# Minibinder substitutions against PhoP

The target was PhoP, the alkaline phosphatase synthesis response regulator of the OmpR family.

Target sequence: MFNILILAEENDKTRELKNRLSREGYVCTLTPPGNEPEKIAAQQAPRLVVLDVGPDGEIPTLDTSSDGKGPMIIAVAFRPRMQELATRDDITDFVLKPFDVDELLTRIRRLAARAKATPPSDIITAGDLIIDTARCEVSLGGSPVELTFREYELLKFLASNRGRVFSREVLLNKVWGYEYFGGDRTVDVHVRRLRSKIEESGQIYVETVRNIGYRFKRVI

Starting minibinder: SRERERRLRELREKAVEAGRVFEELPEVISSADLEELDELLWLVGLAHKQAGEARSRREFEEYVAFFEREYDRFMEKAREVRRKLAAQ

All structures and binding effects described here came from computation, and none was measured.

## Helix 2 and the surface around target Tyr180

The first candidate changed Glu53 to Arg in binder helix 2, where the glutamate had no steady contact with the target. It was a poorer predicted binder than the starting design, which remained the baseline. The candidate could not be placed on the target with confidence. Reversing the charge may have been unfavorable, but no direct contact explained the result.

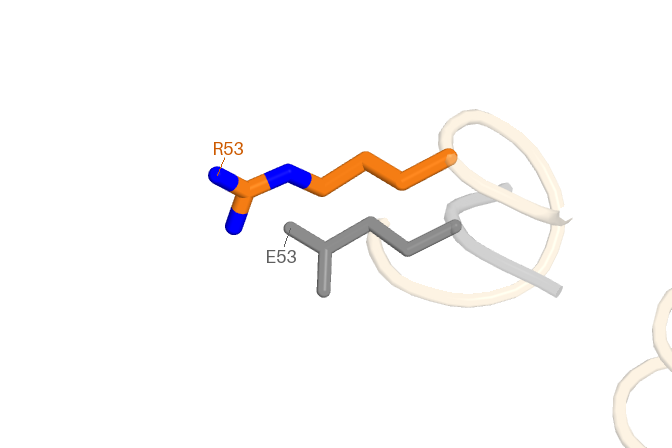
Glu53 to Arg, with the old side chain in gray and the new one in orange; target residues, blue in close-ups, were too distant to be drawn here. Each close-up shows one of several predicted models, with close polar atoms joined by dashes; a bond that most other predictions lack is treated as absent in the text.

Trp42 to Arg replaced a helix 2 aromatic ring that rested against target Tyr180. The modelled interface improved, and Arg42 entered the baseline. The arginine still lay against Tyr180, although it brought a positive charge close to target Arg150. Its flat, charged end can pair well with an aromatic ring and tolerates water better than tryptophan does, which may have outweighed the repulsion.

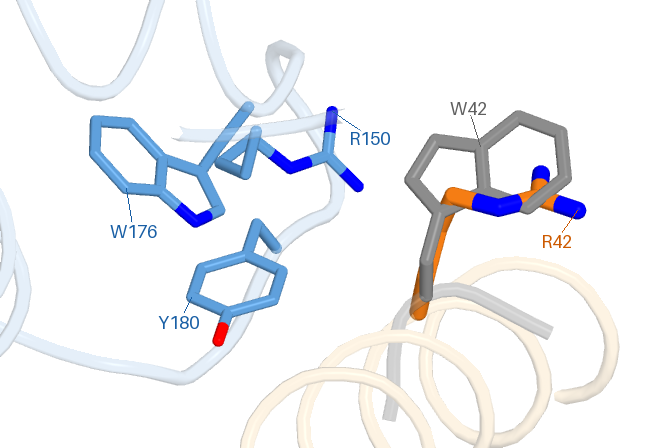
Trp42 to Arg, shown with target Arg150, Trp176 and Tyr180.

## The end of helix 1

Phe22 to Ser removed a binder ring that contacted target Thr186. Predicted binding was about the same, and the substitution was not kept. The serine only grazed target Arg185 and Thr186. Elsewhere, binder Asp38 gained a hydrogen bond to target His190 while losing its salt bridge to Arg150 and its hydrogen bond to Trp176. Either the ring contributed little or these changes offset one another.

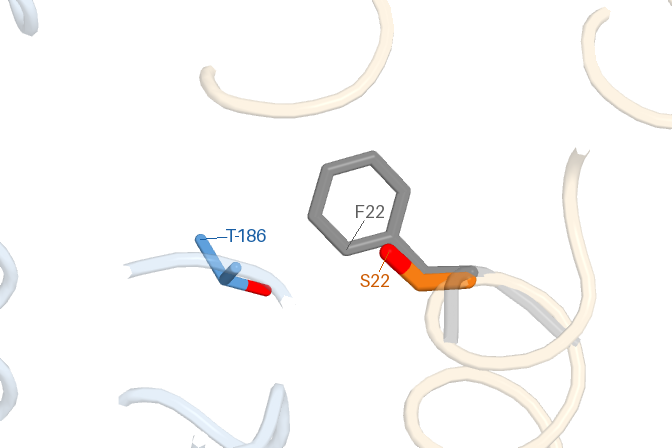
Phe22 to Ser beside target Thr186, with the old binder laid onto the new pose.

Next came Pro26 to Ala, at a binder position that made only glancing contact with target Arg185. This candidate was a far better predicted binder and became the baseline. Ala26 sat against target Val189, and its backbone formed a hydrogen bond with Arg193. Binder Glu35 gained a hydrogen bond to the backbone of target Phe149, while the backbones of binder Leu25 and Glu27 lost theirs to target Arg185 and Arg193, respectively. Proline restricts the backbone and disrupts helical hydrogen bonding, so its removal probably let the end of helix 1 settle into a closer fit.

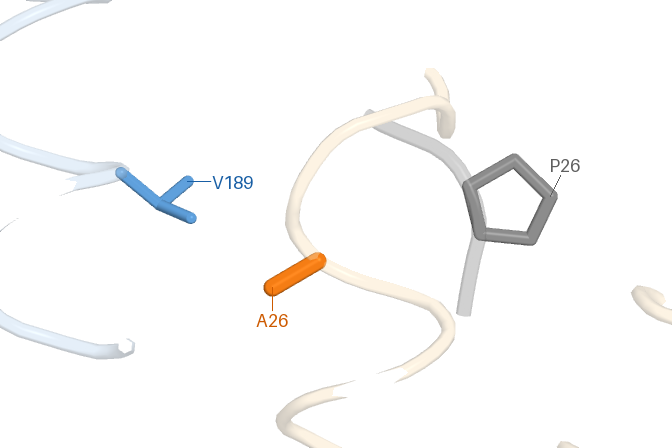
Pro26 to Ala next to target Val189, with the old binder superimposed on the new pose.

## The loop and the first turns of helix 2

Binder Ser31 formed a hydrogen bond with target Arg193. With the substitution Ser31 to Thr, the modelled interface deteriorated, so the baseline kept serine. Threonine touched target Thr148 but no longer bonded to the arginine. Its extra methyl group may have turned the hydroxyl away, trading a useful polar interaction for modest packing.

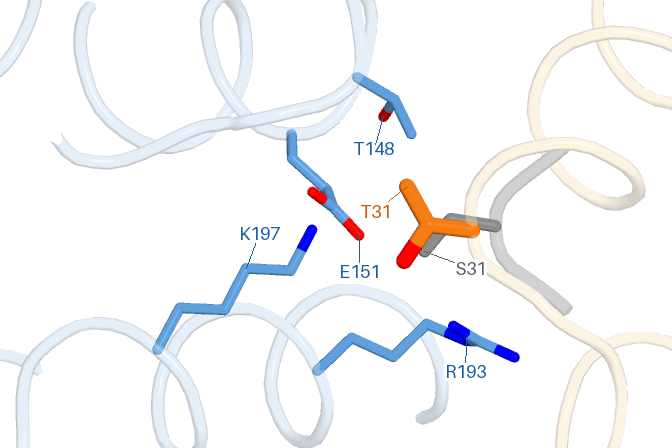
Ser31 to Thr among target Thr148, Glu151, Arg193 and Lys197.

Ile29 to Gln altered the binder loop, where the backbone of the isoleucine was hydrogen bonded to target Arg193. The result was a far poorer predicted binder, and it was dropped. Gln29 scarcely reached Arg193, and binder Ala26 also lost its backbone bond to that residue. Binder Glu27 came away from target Val189, and binder Glu23 lost its bond to the backbone of target Arg185. The branched, hydrophobic isoleucine probably held the loop in a shape that presented the nearby backbone to the target.

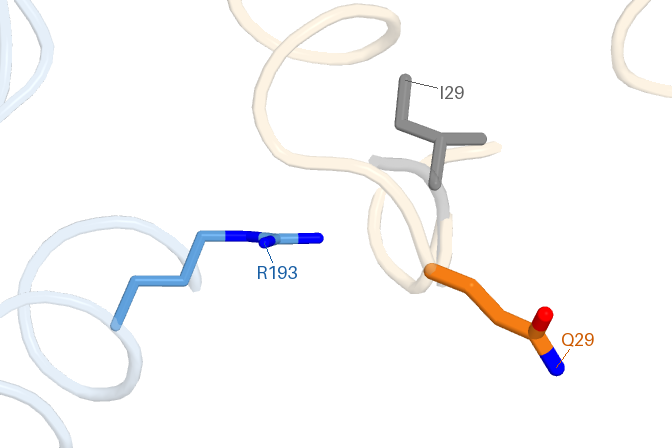
Ile29 to Gln, drawn with target Arg193.

In helix 2, Glu35 to Tyr replaced a side chain that lay against target Thr148 and formed a hydrogen bond with the backbone of Phe149. Predicted binding was poorer, and Glu35 stayed. The tyrosine contacted both target residues but lacked the hydrogen bond, and binder Glu27 lost contact with target Val189. A carboxylate is a good partner for an exposed backbone amide, and ring packing apparently did not make up for its loss.

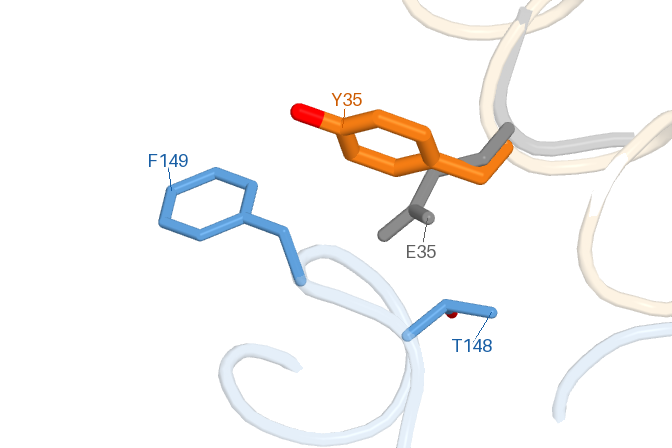
Glu35 to Tyr alongside target Thr148 and Phe149.

One turn along, binder Asp38 made a salt bridge with target Arg150 and hydrogen bonds with Trp176 and Tyr180, and also rested against Tyr180. Changing Asp38 to Tyr made the modelled interface deteriorate sharply, and the candidate was set aside. The ring touched the same target residues but made none of those polar bonds. Binder Phe22 and Glu23 picked up new contacts, while binder Ala26 and Leu34 parted from target Val189 and His190, respectively. The site appeared to suit a short, charged acceptor, with the bulkier residue disturbing the fit well beyond its own position.

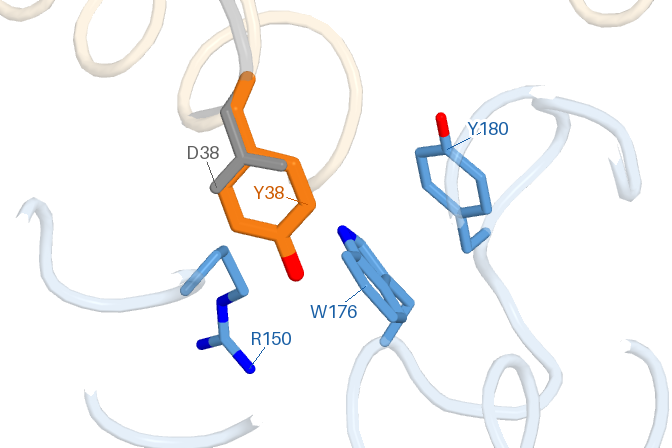
Asp38 to Tyr with target Arg150, Trp176 and Tyr180, the old binder overlaid on the new pose.

## The target surface from Phe181 to Arg193

Ala15 to Tyr enlarged a helix 1 residue whose methyl group met target Phe181. This candidate was a much poorer predicted binder and was not carried forward. Tyr15 still touched Phe181, but the binder shifted on the target. Binder Asp38 and Arg42 gained packing against target Arg150 and Tyr178, whereas binder Glu23, Glu27 and Leu34 lost interactions with target Gly183, Val189 and His190, respectively. There was probably too little room for a large ring in the original arrangement.

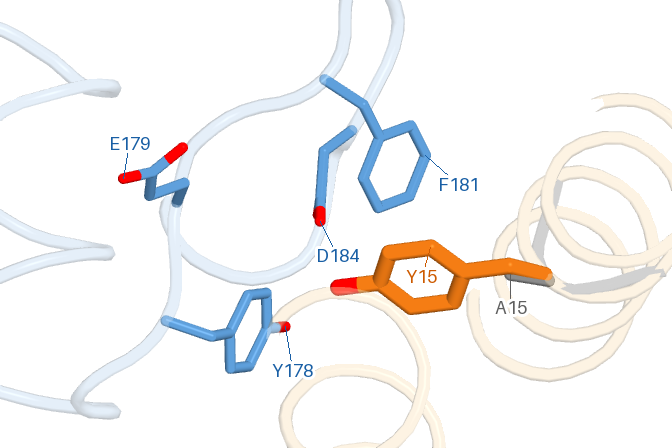
Ala15 to Tyr near target Tyr178, Glu179, Phe181 and Asp184, with the old binder laid onto the new pose.

Binder Leu34 nestled against target His190 and Arg193, and the next substitution was Leu34 to Lys. The modelled interface deteriorated greatly, leaving the baseline as it was. No reliable placement emerged, so the lysine's contacts could not be described. A plausible cause was the exchange of a hydrophobic contact for a positive charge beside Arg193.

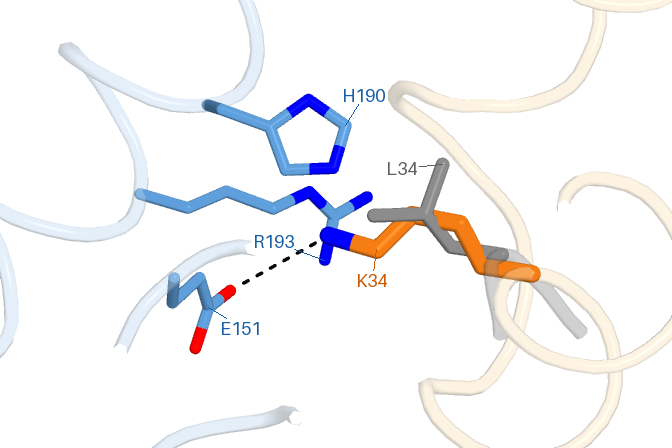
Leu34 to Lys, shown with target Glu151, His190 and Arg193.

Glu23 to Tyr changed a helix 1 residue that lay against target Gly183 and Arg185 and formed hydrogen bonds with the backbone of each. Predicted binding was far poorer, and the glutamate was retained. Tyrosine kept only the packing against Arg185, and added contact between binder Asp38 and target Arg150 did not compensate. These target residues lay at the start of a helix, where free backbone amides tend to favor a carboxylate. The tyrosine likely could not fill that role.

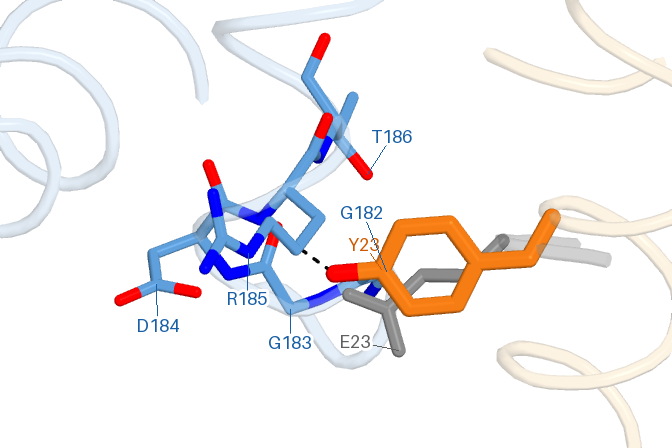
Glu23 to Tyr beside target Gly182, Gly183, Asp184, Arg185 and Thr186.

## The patch around target Arg193 and Lys197

Ser31 to Asp put a negative charge in place of the binder hydroxyl that bonded to target Arg193. The candidate was a better predicted binder, and Asp31 joined the baseline. It formed salt bridges with target Arg193 and Lys197 and touched Thr148. These gains apparently outweighed the nearby negative charge of target Glu151, as well as the loss of binder Asp38's bond to target Trp176 and binder Leu41's contact with target Phe181. Together with the threonine result, this suggested that engaging the basic residues mattered more here than touching Thr148, which both replacements did.

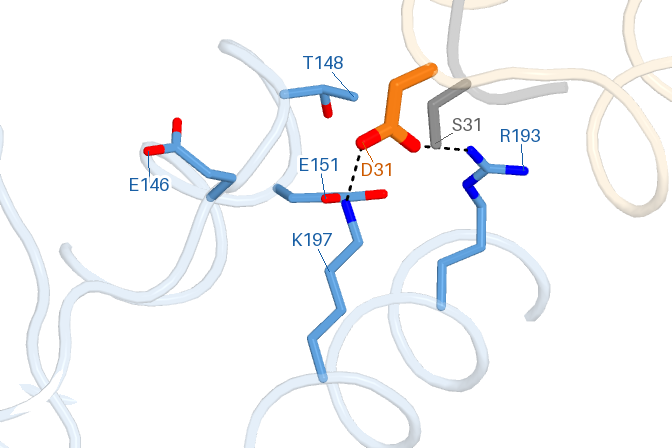
Ser31 to Asp among target Glu146, Thr148, Glu151, Arg193 and Lys197.

## Along helix 1

Val16 to Glu introduced a charge at a binder position in contact with target Phe181. The modelled interface was essentially unchanged, and valine stayed in the baseline. Glutamate also rested against the ring, probably using its methylene groups while its carboxylate remained in water.

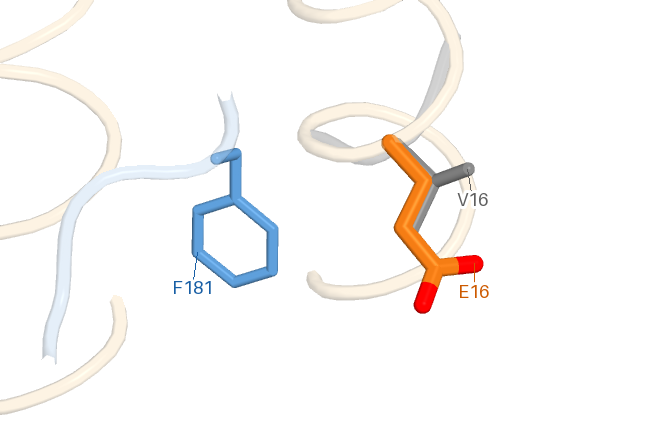
Val16 to Glu next to target Phe181.

Val21 to Ala trimmed a binder side chain that had no lasting contact with the target. Predicted binding held about level, so the substitution was not adopted. Alanine likewise stayed clear of the target, although binder Leu41 regained contact with target Phe181. The outcome was consistent with a position outside the interface.

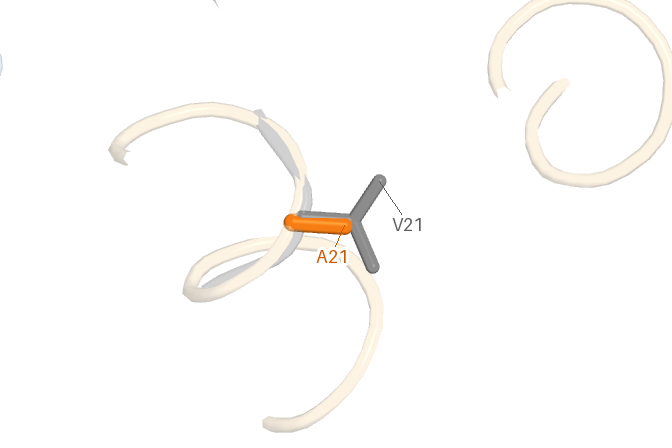
Val21 to Ala, with no target residue near enough to be drawn.

Binder Glu27 lay against target Val189 and Arg192 and formed a salt bridge with the latter. Glu27 to Val gave neither a clearly better nor a clearly poorer predicted binder, and the baseline stood. Valine merely brushed target Val189, Arg192 and Arg193. The lost salt bridge may have been worth little, as is common for ion pairs exposed to water.

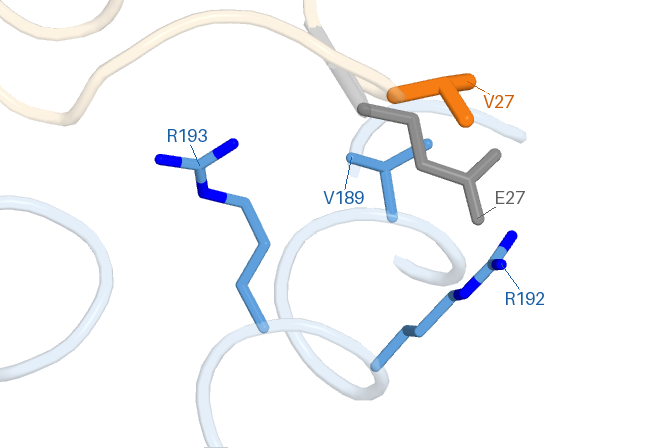
Glu27 to Val, drawn with target Val189, Arg192 and Arg193.

## The whole interface

The best design carried Pro26 to Ala, Ser31 to Asp and Trp42 to Arg. It was a far better predicted binder than the starting design, and its interface was modelled with confidence.

Final sequence: SRERERRLRELREKAVEAGRVFEELAEVISDADLEELDELLRLVGLAHKQAGEARSRREFEEYVAFFEREYDRFMEKAREVRRKLAAQ

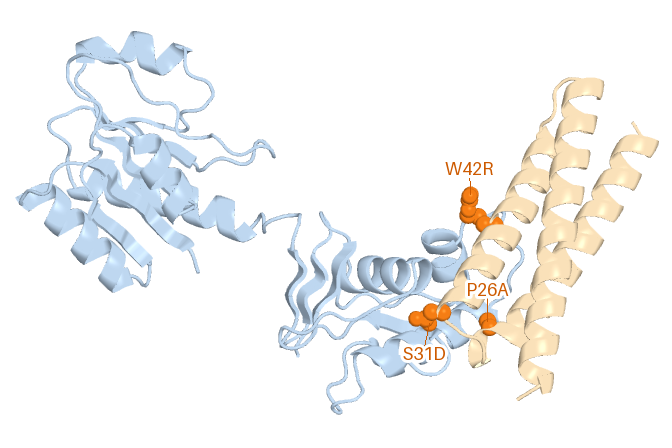
The final complex, with the target in pale blue, the binder in pale orange and the side chains that differ from the start as orange spheres.

The predictions favored acidic binder residues with specific polar partners on the target: Glu23 at the backbone around Gly183, Asp31 at Arg193 and Lys197, Glu35 at the backbone of Phe149, and Asp38 at Arg150 and Tyr180. They also favored hydrophobic Leu34 against target His190 and Arg193, small Ala15 against target Phe181, and arginine over tryptophan at binder position 42, beside target Tyr180. Binder Ala26 and Ile29 seemed to matter by positioning the backbone to bond with target Arg193. Binder positions 16, 21, 22 and 27 each tolerated the one substitution tried.

On the binder, the predictions argued against tyrosine in place of alanine at position 15 or the acids at 23, 35 and 38. They also disfavored proline at 26, glutamine at 29, threonine at 31, lysine at 34 and, for less clear reasons, arginine at 53.